Designing a minibinder against integration host factor subunit alpha

A helix glutamate with isoleucines close by gives this site its character, placing negative charge beside hydrophobic surface. It belongs to integration host factor subunit alpha from Alphaproteobacteria, part of a DNA-bending protein. All structures here were modelled, and every effect on binding is a computer's judgement of the interface, not a measurement.

Target sequence: MSDRTVTRADLAEAVFRKIGLSRTESAYLVESILEEICATIARGESVKISSFGSFLVRDKNERVGRNPKTGEEVPISPRRVTVFKPSNVMKERILAAHMARTEEGVLKAAE

Starting binder, 64 residues: SEEELRREIEALGEKYPGLPFGEFLKEMAKFLRRLRPSPKRIGEIGRMIMREYIRMQREAAEAQ

Computed backbone of the complex, before any changes:
């Protein structure tokens, strides 16, 4: 079983095969898409990709925290975090793929 | 041209609100093959495509 991380190069290969752009064109396209998503999030704006999910931006207010080593109260500065929320379509696809894999495994075990 | 590409992107969004990104990209690839841009130019166009897609998805959500 392949247990590997999908990389930017793997995405470019998929674009090459499914879209029909050259390998070099596909690499530039993938990079530019990812850069625009990053730039949008950096501006504090969310990114919604239909049937895939949303990258949400959350601003954390300044608050008082506690140093876990000393117990001393310290300020926690404001920060910006990114949260990915899968779409219902994506959740359904993940579940369906899991169930298909489970069914196949049961059939092979019965052999 | 850039203006023609921008118009086609807007037309696609108007025709199919909420279009999955893969289908959007396939339609845009048809125009890219006609334009025959350099690989570096593809990068510039890709950012414009993604920017317009993000904008259209936001506007579609607000129209609800």

The binder began by engaging the target with its second and third helices. Each round mutated the reference, meaning the best binder so far, and was compared with it.

Round 1. L32->F + R33->A + R47->K + Y53->W came out behind in the prediction. In helix 3, K47 lacked the arginine's salt bridge to target E36, and W53 lacked the tyrosine's hydrogen bond to the target S50 backbone. In helix 2, A33 gave up a bond to the target I19 backbone, while F32 traded target L21 for L29. The three lost polar links may have contributed, and the starting design remained the reference.

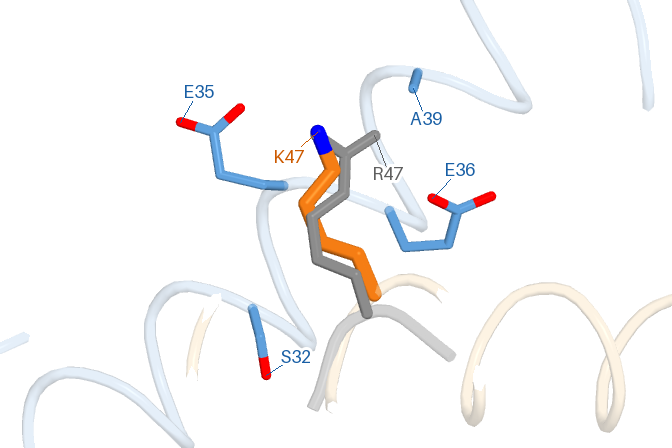
R47->K near target S32, E35 and E36, with the old side chain gray, the new one orange and target residues blue. The close-ups each come from a single predicted structure, whose polar contacts are dashed; the text goes by what most predictions agree on, which may be fewer bonds.

Round 2. P17->F outperformed the start in silico and became the reference. Neither residue at this loop position held a steady contact with the target, so the contacts leave the gain unexplained.

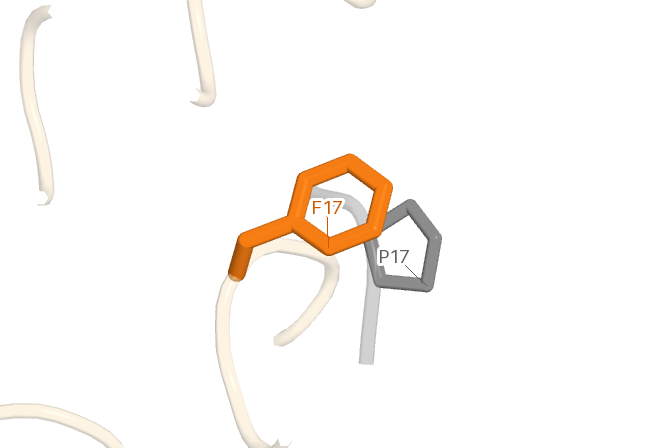
P17->F, with the old binder overlaid on the new pose and no target residue near enough to draw.

Round 3. F21->L + R47->K + R51->S + I54->A was predicted to destabilize the complex severely, leaving no reliable binding mode, and was dropped. Binder F21 had rested on target I33 and I49, I54 had reached target T40 and V47, and both arginines had paired with target E36. Shrinking two hydrophobic side chains while replacing both arginines probably removed too much at once.

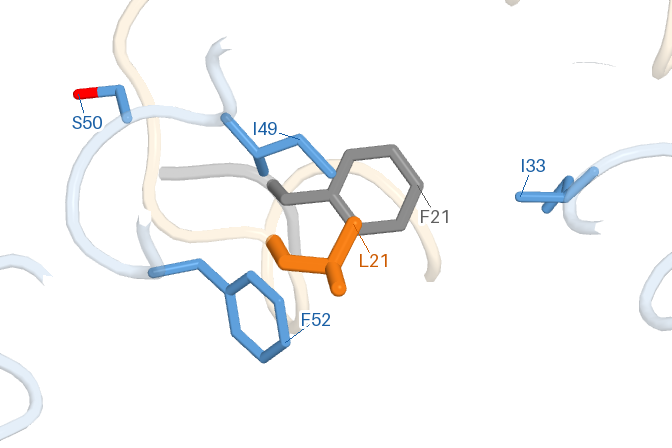
F21->L beside target I33, I49, S50 and F52.

Round 4. For M50->H, the predicted effect was strongly negative, and the binder could not be placed with confidence. The helix 3 methionine had nestled against target I33, E36 and I37. A rigid, polar ring likely suits the two isoleucines poorly compared with a flexible, greasy chain. M50 stayed.

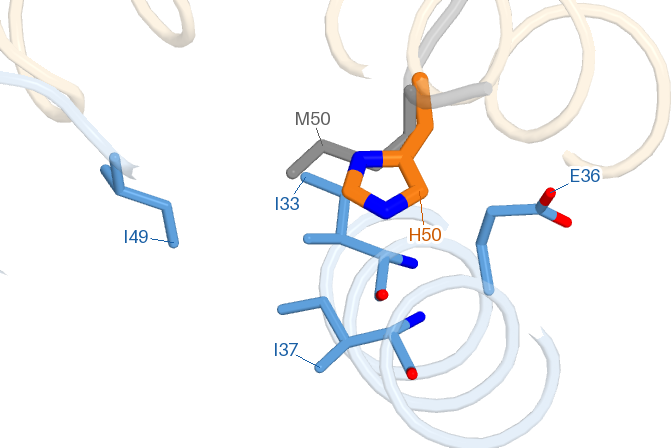
M50->H among target I33, E36, I37 and I49.

Round 5. Y53->A underperformed in silico and was discarded. The tyrosine had both leaned on target I49 and hydrogen-bonded to the target S50 backbone. Alanine, with just a methyl group, did neither, which plausibly accounts for the decline.

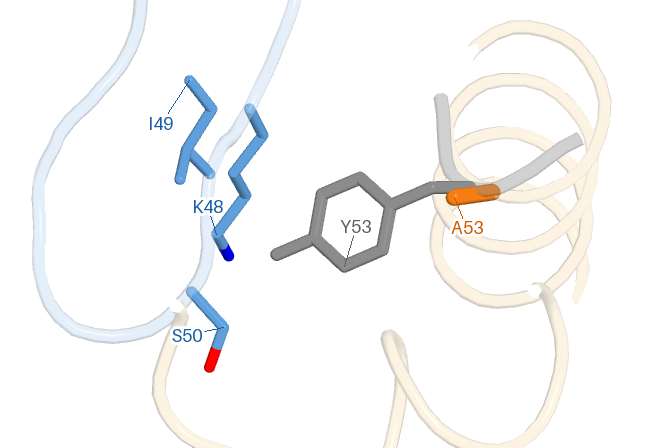
Y53->A opposite target K48, I49 and S50.

Round 6. K26->M + L32->M + R47->E + Y53->Q fell far behind in the prediction, with no dependable pose, and was rejected. Binder K26 and L32 had only grazed the target. The likelier causes were the missing tyrosine and the charge reversal at 47, which would set an acid against target E35 and E36.

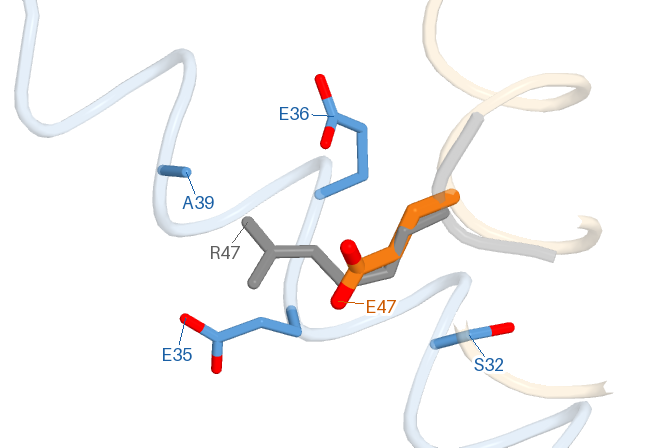
R47->E facing target S32, E35 and E36.

Round 7. R51->W had a negative predicted effect. Tryptophan still lay against target E36 from helix 3 but could not form the arginine's salt bridge, suggesting that bulk is no substitute for charge here. R51 was retained.

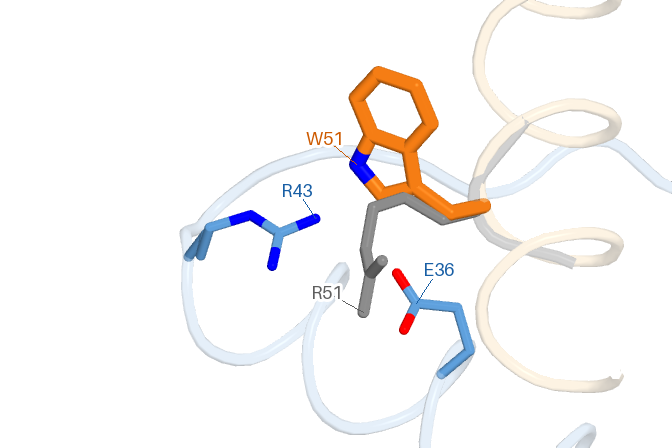
R51->W near target E36 and R43.

Round 8. With R47->Q, the binder came out behind in the prediction. Neutral glutamine still touched target S32 but lost the contact with E35 and the salt bridge to E36. Binder M50 picked up target I49, apparently too little compensation. The reference kept R47, whose long, charged side chain seems suited to this acidic patch.

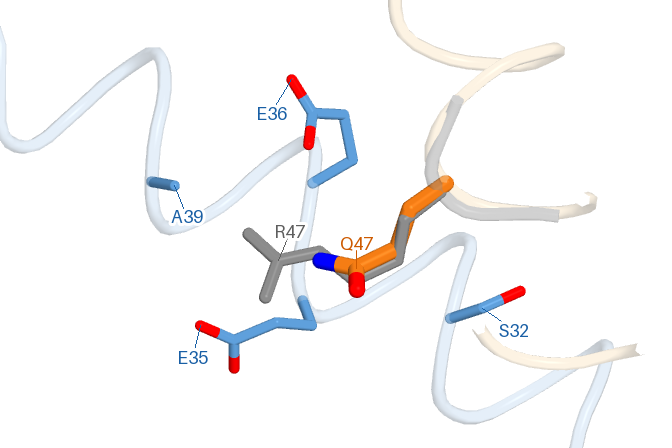
R47->Q alongside target S32, E35 and E36.

Round 9. Y53->K + R58->E underperformed badly in silico, yielding no trustworthy pose, and was set aside. Late in helix 3, R58 had formed a salt bridge with target E45, which a glutamate would be expected to repel. The tyrosine was lost too, so neither mutation can be singled out.

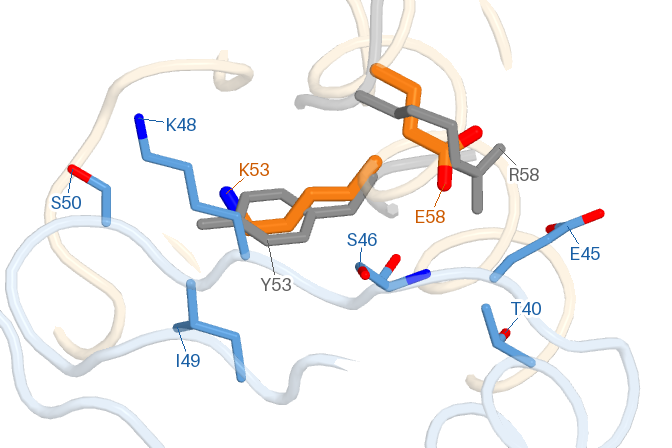
Y53->K and R58->E near target E45, S46, I49 and S50.

Round 10. Y53->L was predicted to destabilize the complex greatly. Leucine made no lasting target contact, and binder A29 lost target L21, although binder G18 and Q57 gained contacts with target S50 and K48. Hydrophobicity alone appears insufficient at 53, but the contacts do not show why leucine fared worse than alanine. Y53 stayed.

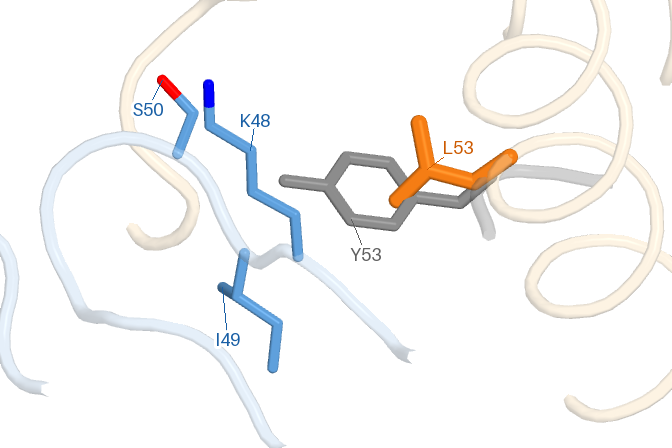
Y53->L across from target K48, I49 and S50.

Round 11. F21->W + K26->R + A29->L + K40->A came out behind in the prediction and was not kept. W21 held target I49 and the backbone bond to S50 but lost I33. R26 lost a faint contact with target I19, and A40 only brushed target Y28. L29 exchanged target L21 for I19 and L29, and binder R47 added a salt bridge to target E35, but the losses apparently weighed more.

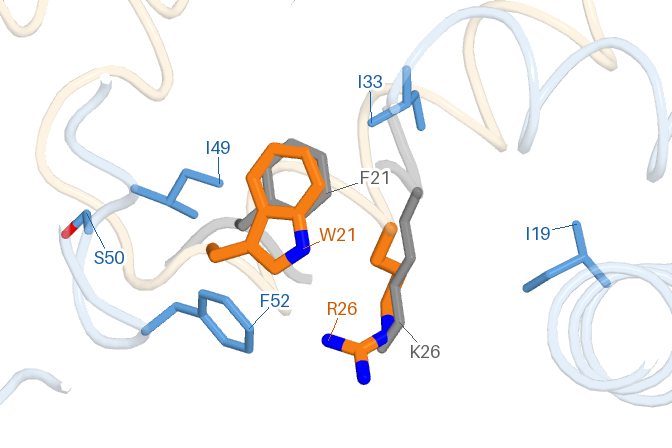
F21->W and K26->R with target I19, I33, I49 and S50.

Round 12. The predicted effect of I42->V was positive, making this the new reference. Early in helix 3, valine kept target E25 and let go of L29. Binder P39 gained target E25 and the G43 backbone bonded to target S32, while binder R33 lost its bond to target I19. The smaller side chain may have let the helix settle closer.

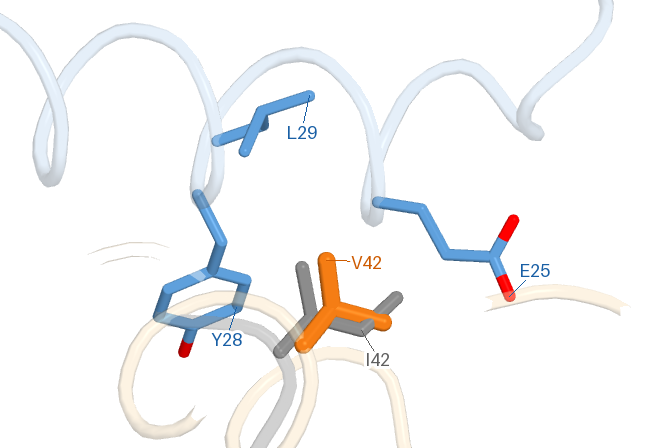
I42->V beside target E25, Y28 and L29.

Round 13. L19->F + M28->A + R47->F + R58->N underperformed by a wide margin in silico and was dropped. Loop residue F19 preserved a backbone bond to target S50, but A28 lost target L29, and the salt bridges from 47 and 58 to target E36 and E45 vanished. The binder also shifted, and its L25 left target I19. These losses probably acted together.

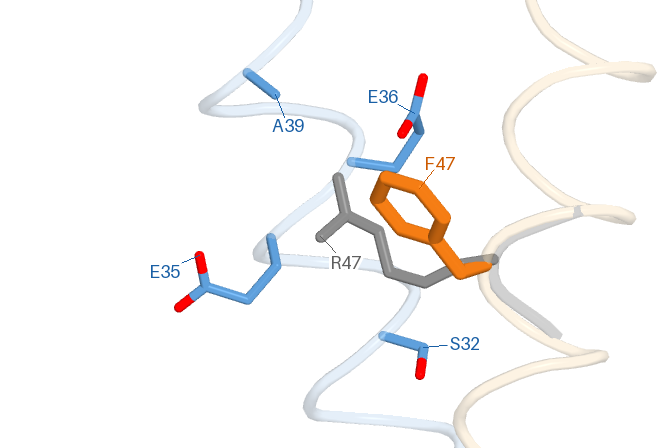
R47->F near target S32, E35 and E36.

Round 14. L32->V + R47->A + Y53->H + R58->Q was predicted to destabilize the complex, so the reference stood. V32 no longer reached target L29, A47 lost the salt bridge to target E36, and H53 merely skimmed target K48. Q58 offered target E45 a hydrogen bond in place of a salt bridge. The shorter side chains seemed unable to replace the original contacts.

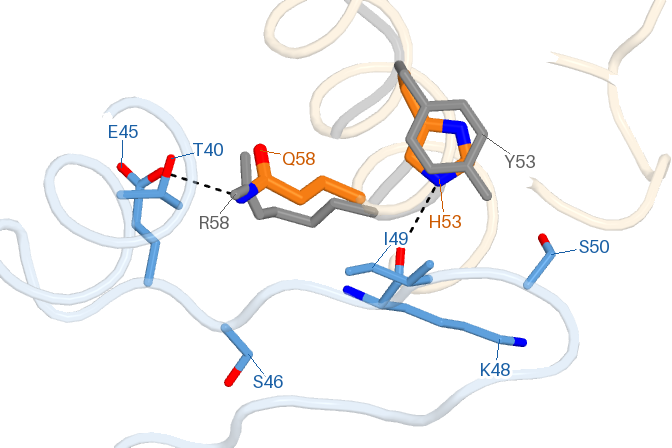
Y53->H and R58->Q near target E45, S46, K48 and S50.

Round 15. G18->E + M56->R came out ahead in the prediction, and both were carried forward. Loop position 18 touched target S50 only lightly before and after, and 56 in helix 3 had no steady partner. Binder R33 regained its bond to the target I19 backbone, but neither mutation's own contacts explain the gain.

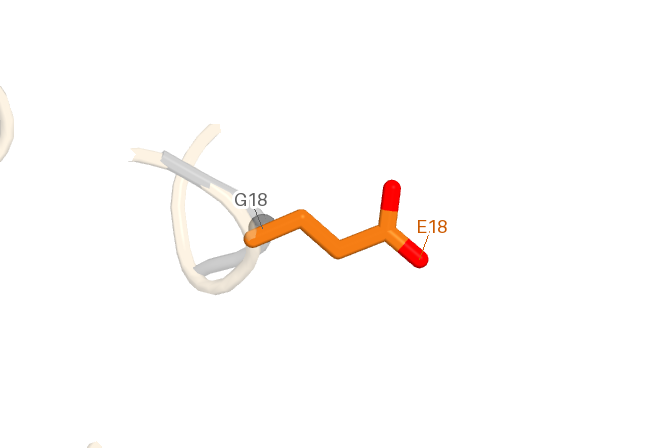
G18->E, with no target residue within drawing range.

Round 16. G13->V + E27->K + P37->V + I54->L outperformed the reference in silico and replaced it. Positions 13 and 27 stayed off the interface, V37 grazed target E25 as proline had, and L54 kept target E36, I37 and V47. Binder E18 gained a backbone bond to target S50, Q57 reached target K48, and R33 traded target I19 for L21, while Y53 slipped off target I49. Small adjustments in fit may have helped, but no single mutation can be credited.

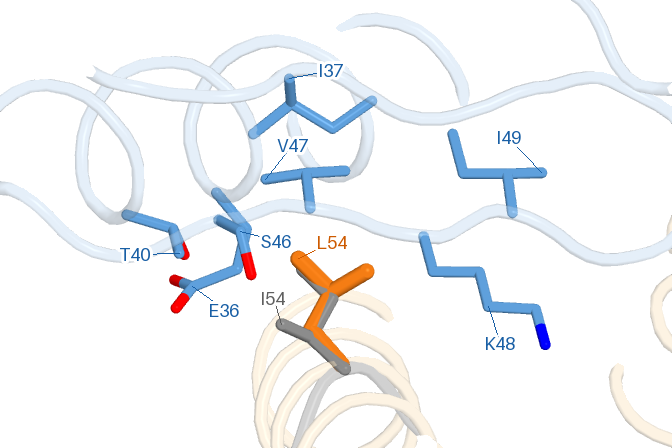
I54->L near target E36, I37, T40 and V47.

The round 16 design was the best overall, combining P17->F, I42->V, G18->E, M56->R, G13->V, E27->K, P37->V and I54->L. It came out far ahead of the start in the prediction, with a confidently modelled interface.

Final binder: SEEELRREIEALVEKYFELPFGEFLKKMAKFLRRLRVSPKRVGEIGRMIMREYLRRQREAAEAQ

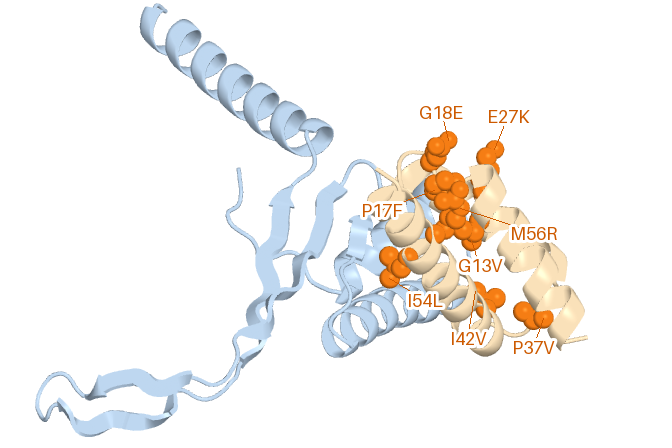
The final complex, with the target pale blue, the binder pale orange and side chains that differ from the start as orange spheres.

Against this target, the predictions favor arginines at binder 47 and 51 for target E35 and E36, methionine at 50 against target I33, and tyrosine at 53 bonded to the target S50 backbone. Single mutations support each of these, as well as the smaller valine at 42 and, for unclear reasons, phenylalanine at 17. Combined mutations give weaker support for phenylalanine at 21 on target I49, leucine or isoleucine at 54 on target I37 and V47, and arginine at 58 for target E45. The predictions argue against acidic or neutral residues opposite those glutamates, a polar ring at 50, and any of the tested replacements for Y53.